A phenylalanine on one of the target's strands was the most distinctive residue of the site we will look at today. It offered a binder two kinds of contact, a flat aromatic ring and the backbone beside it. The target was a nuclear transport factor 2 family protein from Mycobacteriaceae, possibly a single domain of it, and the binder was a nanobody.

The target's sequence was: MGPEPRAAQDVARDRCQADVRKQLASPDSAQLPGVRSVAGTLETDGQDMFPLMMDEPLKGVDRSRITVWNVSGTIDAKAEAGGTIHDPFTCRAYFVDGNLADTLVLFDHAH

The nanobody began as: QVQLQESGGGLVQPGGSLRLSCAASGTSFRFSFMGWYRQAPGKERELVASIKSTGSTFYAESVEGRFTISRDNVKNTLYLQMNSLKPEDTAMYYCRDFNRDSWGQGTQVTVSS

The predicted pose of the binder on its target:
Amino acid sequence: MGPEPRAAQDVARDRCQADVRKQLASPDSAQLPGVRSVAGTLETDGQDMFPLMMDEPLKGVDRSRITVWNVSGTIDAKAEAGGTIHDPFTCRAYFVDGNLADTLVLFDHAH
Amino acid sequence: QVQLQESGGGLVQPGGSLRLSCAASGTSFRFSFMGWYRQAPGKERELVASIKSTGSTFYAESVEGRFTISRDNVKNTLYLQMNSLKPEDTAMYYCRDFNRDSWGQGTQVTVSS
Repeated sequence: MGPEPRAAQDVARDRCQADVRKQLASPDSAQLPGVRSVAGTLETDGQDMFPLMMDEPLKGVDRSRITVWNVSGTIDAKAEAGGTIHDPFTCRAYFVDGNLADTLVLFDHAH
Repeated sequence: QVQLQESGGGLVQPGGSLRLSCAASGTSFRFSFMGWYRQAPGKERELVASIKSTGSTFYAESVEGRFTISRDNVKNTLYLQMNSLKPEDTAMYYCRDFNRDSWGQGTQVTVSS
């Protein structure tokens, strides 16, 4: 019996955490408490997708094939200029036919 | 928070070149997804070029082969090298940070025929 496919929620969470860490000056120091994944819609969560639609893998993809998961949490990490970061983040993970296609990390968008 | 300031625009003859700069402050630049947009009078703002933190680039078809986007992560500056300029490139050019949804105030490029 082979491994089961991972749920999109879990794939989104794991990939978004990796991508958030890449955005930080000290990725290895980062702690990401309170991470959660929530299904989104292209109506509310698709506006930031526009730059991603200009290139692969989303270019020309019918919107009916795209789903989005919002991954959010808090970043505890060392700042580039010294000191510490304690900031919210949002990461939108876009899936095509159930497969992760791309992500967009957003800072200062968690209201 | 994040502040973006464009510079390098001006008046140039067709076939000329300009290099636009966008200085970023207030946050970590090296991992940002950045882009250049332009808006001509009476037209919608359009994406011209973008560059991911990985260095992957995208260009609008109208500028492919003539414009080059680049970044300097030490100086926290985004660039747009514009060669072989045409009158239709006349527009206000804007720098954008996609991760923070931040825009600069723009720099005017005018290509006079």

I number both chains sequentially, with no antibody scheme. Every structure and every change in binding here was computed from modelled interfaces, and none was measured.

That phenylalanine was the target's F107. In the starting model, the nanobody's CDR3 lay along it, with R100 against the residue and N99 hydrogen-bonded to the backbone of the target's V105 and F107. The binder's F33 and F98 met the target's helical P51, and F33 also reached L52. From CDR2, F58 covered the target's M54 and D55, while K52 formed a salt bridge with its D102. In CDR1, F31 met the target's K22 and Q23.

The first trial was D101E in CDR3, where the aspartate only grazed the target's H109. Predicted binding was essentially unchanged. The longer glutamate reached the target's D48, but this brought like charges together, and the two effects may have cancelled. The starting sequence remained the working design.

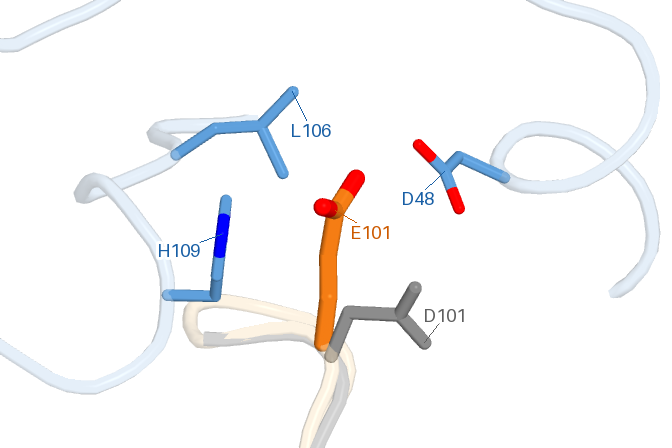
D101E beside the target's D48, L106 and H109, with the old side chain gray, the new one orange and target residues blue. Here and below, any dashes link polar atoms that lie close in one sampled model; the text counts only contacts that most of the models share.

Trial 2 made T27S in CDR1, at a threonine that brushed the target's E80. The variant ranked level with the working design and was not kept. Serine made the same faint contact, so the missing methyl group probably had little to do there.

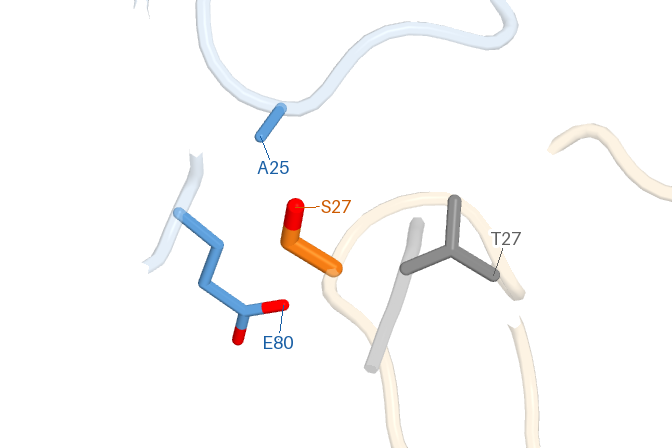
T27S near the target's A25 and E80, with the old binder superimposed on the new pose.

Trial 3 was F29Y/F98I. In CDR1, F29 had no lasting contact with the target, while F98 in CDR3 rested on the target's P51. The modelled interface improved, and this became the working design. Y29 now lay against the target's L24, I85 and F107 and hydrogen-bonded to its D87. I98 still covered P51, and the binder's N99 added contact with F107, although F31 lost its hold on the target's K22 and Q23. Tyrosine suits a hydrophobic patch with a carboxylate at its edge, since the ring can be buried while the hydroxyl finds a partner. That was a plausible source of the gain, but the two substitutions were not separated.

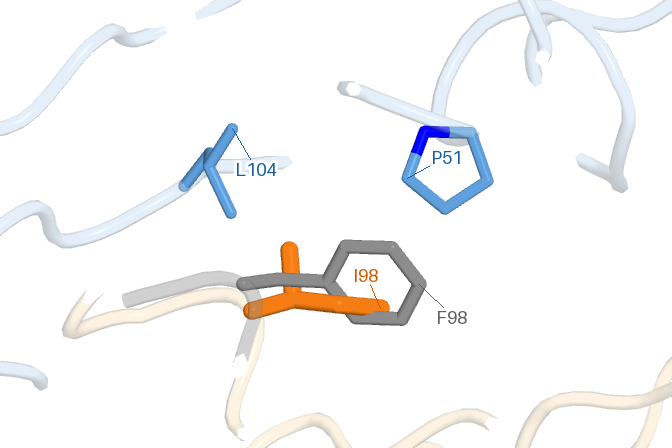
F98I with the target's P51 and L104.

Trial 4 was F58N/R100F, replacing the CDR2 ring over the target's M54 and D55 and the CDR3 arginine against its F107. This pair ranked higher and became the working design. N58 kept both neighbours and added a hydrogen bond to D55, which a phenyl ring cannot offer. F100 put an aromatic ring against F107. Elsewhere, the binder's S28 met the target's I85 and Y29 extended to Q23 and D87, while K52 lost a hydrogen bond to the backbone of the target's E56. Either substitution, or both, could have helped.

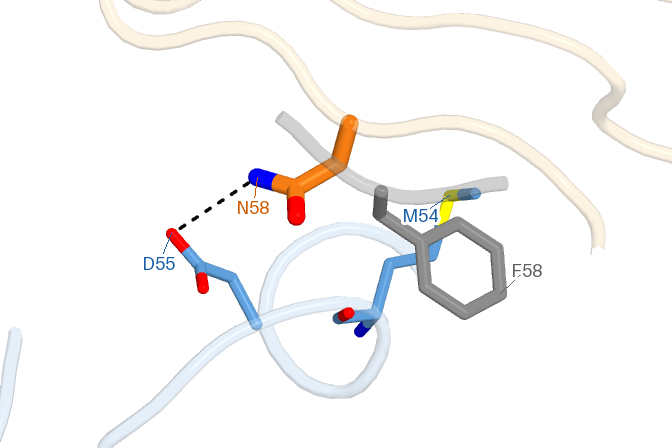
F58N with the target's M54 and D55.

In trial 5, I98T/F100L changed the CDR3 residues lying on the target's P51 and F107, respectively. Predicted binding was sharply reduced. The model could not place the nanobody reliably, so there were no new contacts to interpret. Making one hydrophobic position polar and removing the ring from the other may have left the loop too little to anchor it.

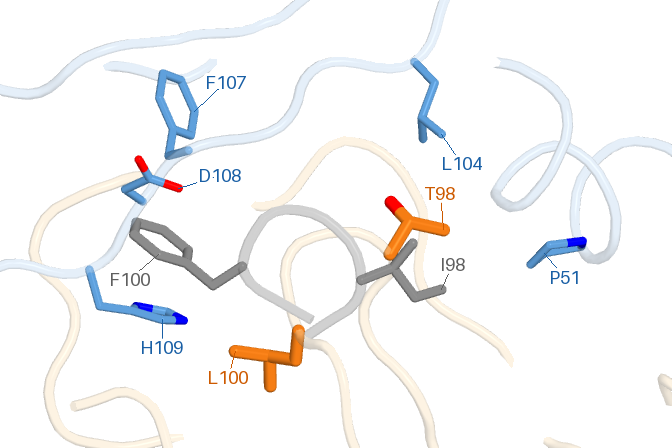
I98T/F100L with the target's P51, L104, F107, D108 and H109.

Trial 6 made S50G/N58R in CDR2. S50 lightly touched the target's M54, and N58 sat against M54 and D55, hydrogen-bonding to the latter. The variant scored below the working design. Its pose shifted, G50 made no persistent contact, and R58 kept D55 but lost both M54 and the hydrogen bond. The binder's F33 and L47 also left the target's P51. Arginine beside aspartate looks attractive, yet no salt bridge appeared, perhaps because the side chain was too long for the spacing.

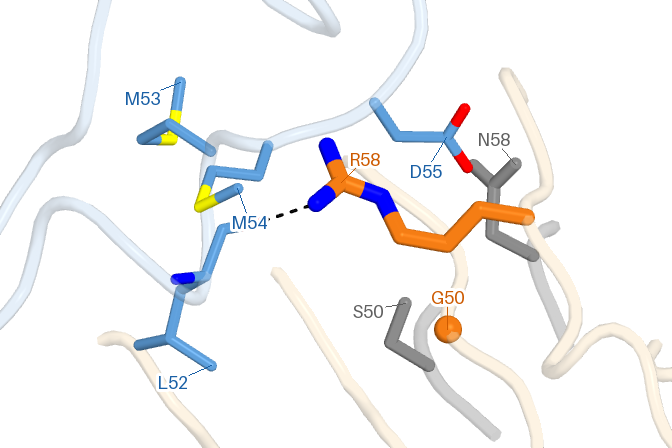
S50G/N58R with the target's L52, M53, M54 and D55.

Trial 7 was K52R, at the CDR2 lysine paired with the target's D102. Predicted binding stayed about the same, and the lysine was retained. Arginine formed the same salt bridge, which suggested that either positive side chain could serve.

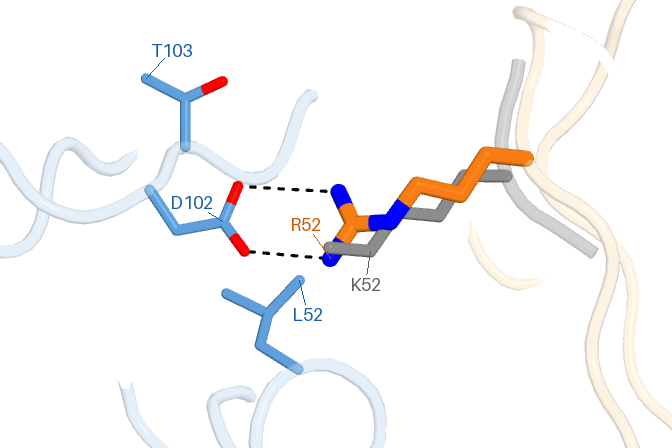
K52R with the target's L52, D102 and T103.

Trial 8 was F31L/F100R. By now F31 in CDR1 lay against the target's Q23 and L24, and F100 against its F107. The modelled interface deteriorated badly. R100 still reached F107, but L31 had no stable partner. The binder's R30 lost its salt bridge with the target's E80, and N99 lost a hydrogen bond to the target's Q23. Leucine may have been too small to replace the ring in CDR1, though the returning arginine could have shared the cost.

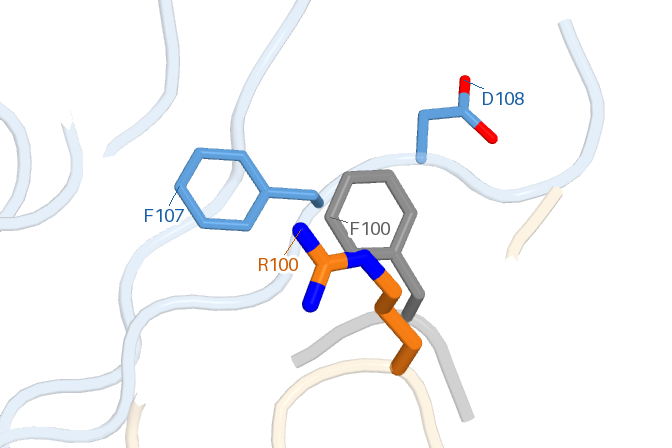
F100R with the target's F107 and D108.

Trial 9 made R30L/F33H in CDR1. R30 bonded backbone to backbone with the target's Q23, touched A25 and formed the salt bridge with E80. F33 covered the target's P51, L52 and L104. The pair ranked far lower. L30 preserved the backbone bond and the A25 contact but lost E80, and H33 only skimmed Q23, L52 and L104. New contacts from the binder's S53 and T54 to the target's K22 evidently did not compensate for losing a charge pair and putting a polar ring on a hydrophobic patch.

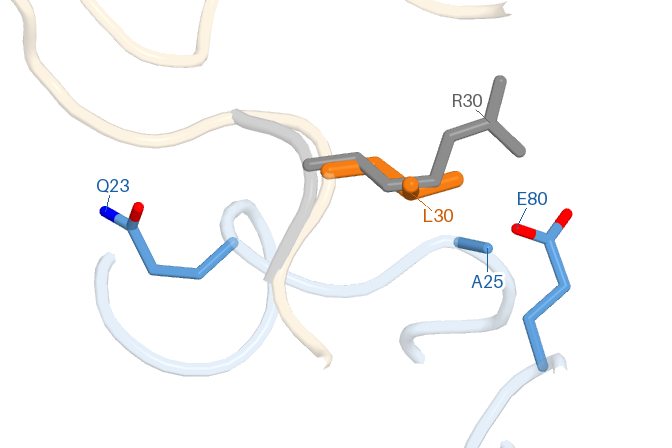
R30L with the target's Q23, A25 and E80.

For trial 10, the substitutions were Y29M/F100W. Y29 spanned the target's Q23, L24, I85, D87 and F107, with its hydrogen bond to D87, and F100 also touched F107. These changes were predicted to impair binding severely. W100 stayed on F107, but M29 made no consistent contact, the pose moved, and the binder's S28 and R30 lost contacts too. Methionine has neither ring nor hydroxyl, which may have loosened CDR1, although tryptophan's bulk could also have mattered.

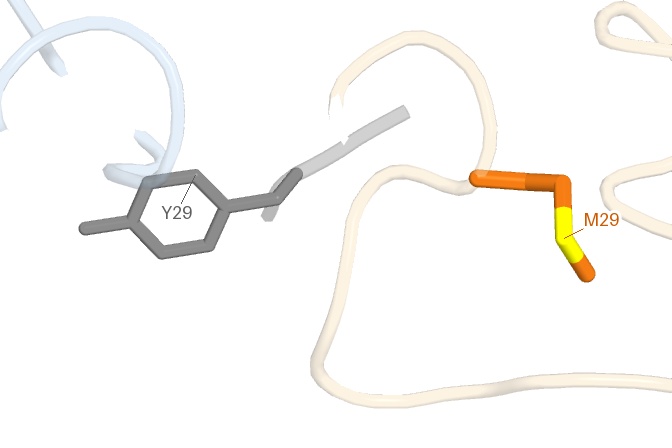
Y29M with the old binder superimposed on the new pose and no target residue near enough to draw.

Trial 11 combined R96S/F100Y in CDR3, where R96 just reached the target's P51 and F100 lay on its F107. This variant scored far below the working design. S96 lost touch with the target, while Y100 kept F107. Farther away, the binder's Y29 lay less closely against the target's D87, and R30 lost its salt bridge with E80. The small local changes did not readily explain so large a drop.

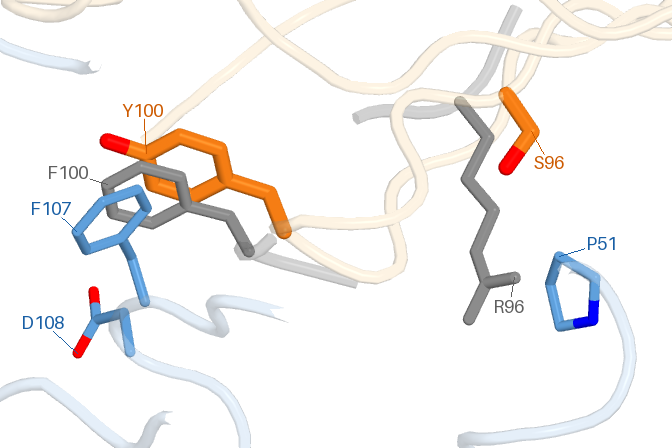
R96S/F100Y with the target's P51, F107 and D108.

Trial 12, Y29F/F100R, restored the starting residues in place of the tyrosine bonded to the target's D87 and the phenylalanine against its F107. Predicted binding was greatly reduced. In a shifted pose, R100 touched F107 and hydrogen-bonded to the backbone of the target's Q23, but F29 was disengaged, as it had been at the start. This suggested that the hydroxyl helped seat the ring, though again position 100 had changed with it.

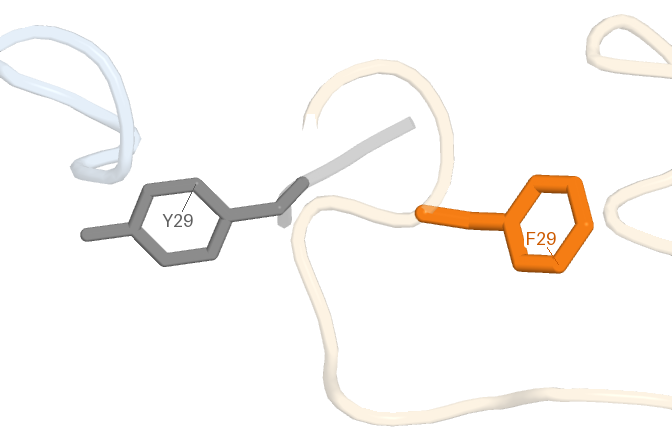
Y29F with the old binder overlaid on the new pose and no target residue within drawing range.

Trial 13 was F33L/S53T. F33 rested on the target's P51, L52 and L104, and S53 in CDR2 grazed its Q23. The variant ranked lower. L33 only brushed L52 and L104, and T53 had no regular contact. As the pose shifted, the binder's K52 gained a salt bridge with the target's D55, but R30 lost the one with E80. Leucine is hydrophobic, yet probably lacked the breadth to cover this patch.

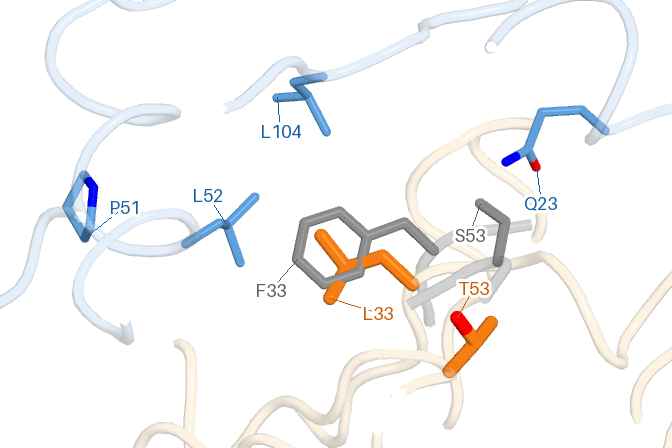
F33L/S53T with the target's Q23, P51, L52 and L104.

Trial 14 made R30L/N99W. R30 engaged the target's Q23, A25 and E80. N99 in CDR3 lay against the target's V105 and F107 and hydrogen-bonded to their backbones and to Q23. Predicted binding was drastically reduced, and no trustworthy pose emerged. A bulky tryptophan may not have fitted where a small amide met the strand, and leucine could not supply the charge for E80.

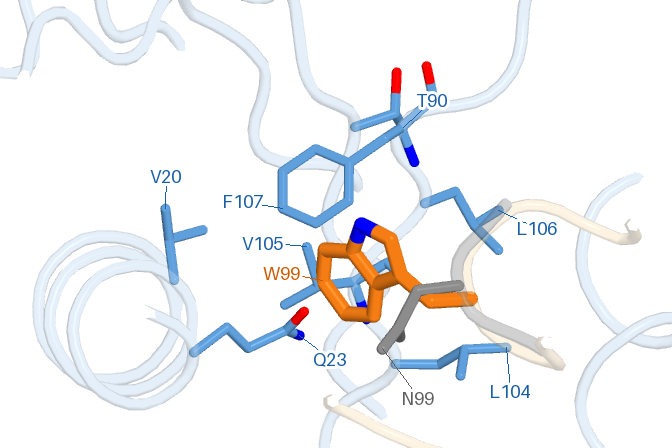
N99W superimposed on the earlier design's pose, with the target's V20, Q23, T90, L104, V105, L106 and F107.

In trial 15, F33M/N58R replaced the ring on the target's P51, L52 and L104 and the amide on its M54 and D55. The modelled interface deteriorated markedly. M33 held only L52, and R58 held only D55, without a hydrogen bond. The pose moved, and CDR1 lost contacts with the target's Q23 and I85. Long, flexible side chains apparently failed to reproduce the fit at these positions.

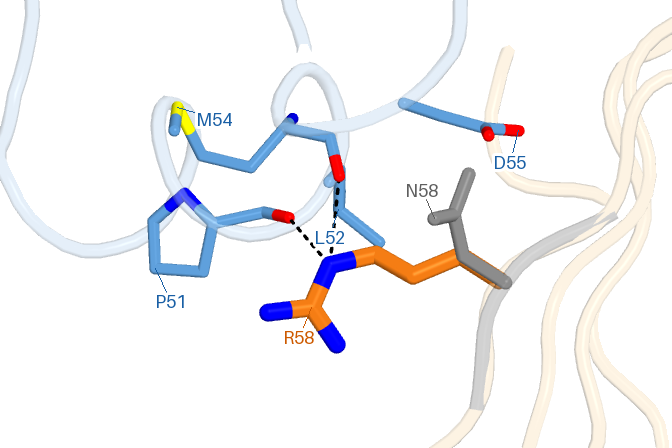
N58R with the target's P51, L52, M54 and D55, the old binder overlaid on the new pose.

Trial 16 was F33V/Y59V, changing that same CDR1 ring and a CDR2 tyrosine in slight contact with the target's M54. It scored well below the working design, by a large margin. V33 retained only a faint contact with the target's L104, and V59 had no lasting one. The pose shifted with the same exchange of salt bridges as in trial 13. Valine was probably too short to fill the space at position 33.

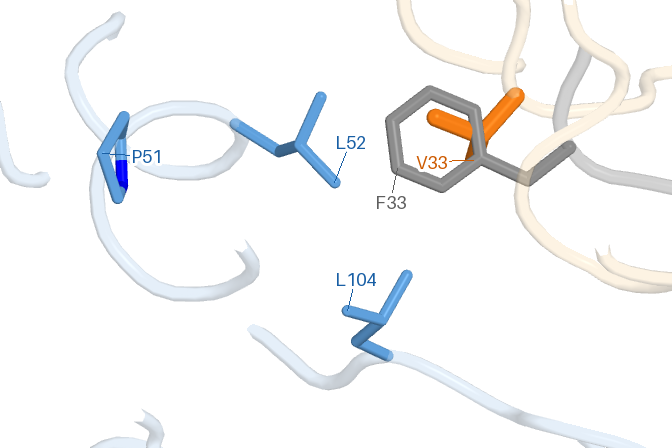
F33V with the target's P51, L52 and L104.

Trial 17 paired F31L/N99T. F31 lay on the target's Q23 and L24, and N99 made its hydrogen bonds to the target's Q23, V105 and F107. The pair ranked much lower, and the model gave no dependable placement. Threonine is polar but shorter than asparagine and branched near the backbone, so it may have disturbed the pairing with the strand. The effect of losing the ring at position 31 could not be separated from this.

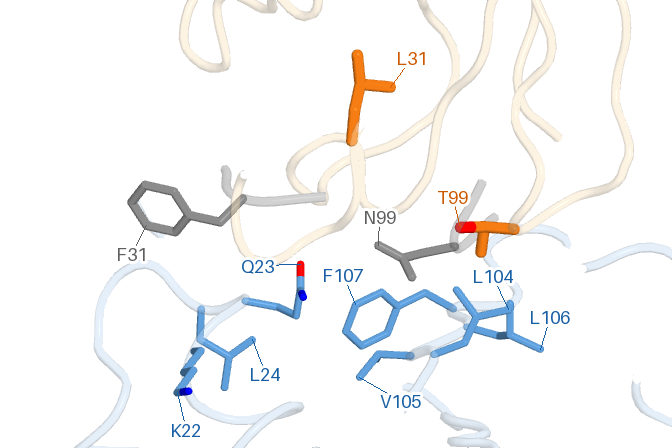
F31L/N99T with the target's K22, Q23, L24, L104, V105, L106 and F107.

Trial 18 was S28D, at the CDR1 serine touching the target's I85. Predicted binding was improved, and this became the working design. D28 kept I85, added the target's A79 and hydrogen-bonded to the backbone of its E80. The binder's F31 gained the target's A25, while R30 lay less closely on E80 but kept the salt bridge. Here a single substitution could take the credit. The backbone bond and added contact seemingly outweighed the nearby like charge of E80, which R30 may have helped offset.

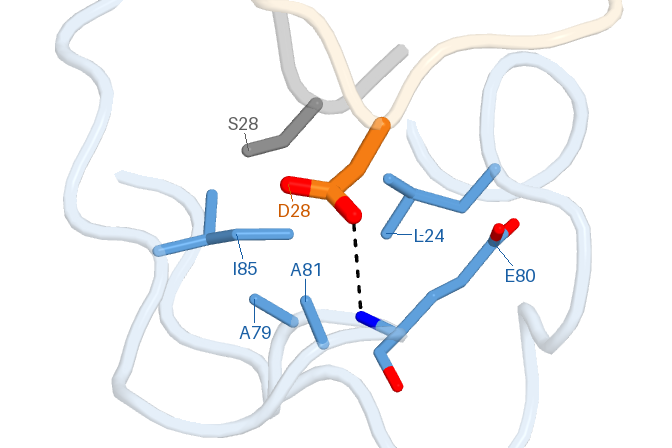
S28D with the target's L24, A79, E80, A81 and I85.

Trial 19 made F33W/N58Q, enlarging both the ring on the target's P51, L52 and L104 and the amide on its M54 and D55. The pair was predicted to impair binding heavily. W33 kept the same neighbours, but Q58 lost M54 and the hydrogen bond to D55. The binder's D28 also lost its bond to the target's E80 backbone, and F31 left the target's L24. Similar chemistry at a larger size may have upset the fit.

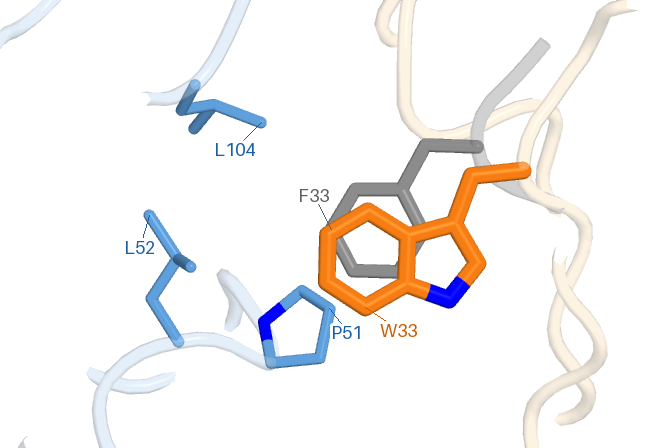
F33W with the target's P51, L52 and L104.

The best design overall was therefore the one from trial 18, carrying S28D/F29Y/F58N/F98I/R100F. It ranked far higher than the start, and its interface was predicted with confidence.

Its sequence was: QVQLQESGGGLVQPGGSLRLSCAASGTDYRFSFMGWYRQAPGKERELVASIKSTGSTNYAESVEGRFTISRDNVKNTLYLQMNSLKPEDTAMYYCRDINFDSWGQGTQVTVSS

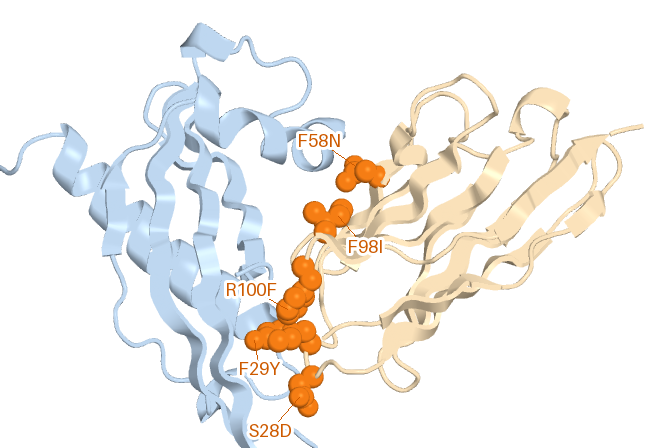
The whole final complex, with the target pale blue, the binder pale orange and the side chains that differ from the start as orange spheres.

So what did this target want from a binder? In CDR1, the predictions favored aspartate at 28 for the backbone of the target's E80, tyrosine at 29 for the hydrophobic patch beside its D87, and arginine at 30 for the charge of E80. They favored phenylalanine at 31 against the target's Q23, L24 and A25, and at 33 across its P51, L52 and L104. The framework's L47 added hydrophobic contact with the target's F50, P51 and M54.

In CDR2, they favored lysine or arginine at 52 for the target's D102, and a short amide at 58 for its M54 and D55. In CDR3, they favored a hydrophobic residue at 98 on the target's P51, asparagine at 99 along its strand, and phenylalanine at 100 against its F107.

The predictions argued against replacing the CDR1 rings with aliphatic side chains, resizing position 33, lengthening position 58, or giving up R30, N99 or F100. Those warnings all came from paired substitutions, so each was less certain for a single position than for the pair.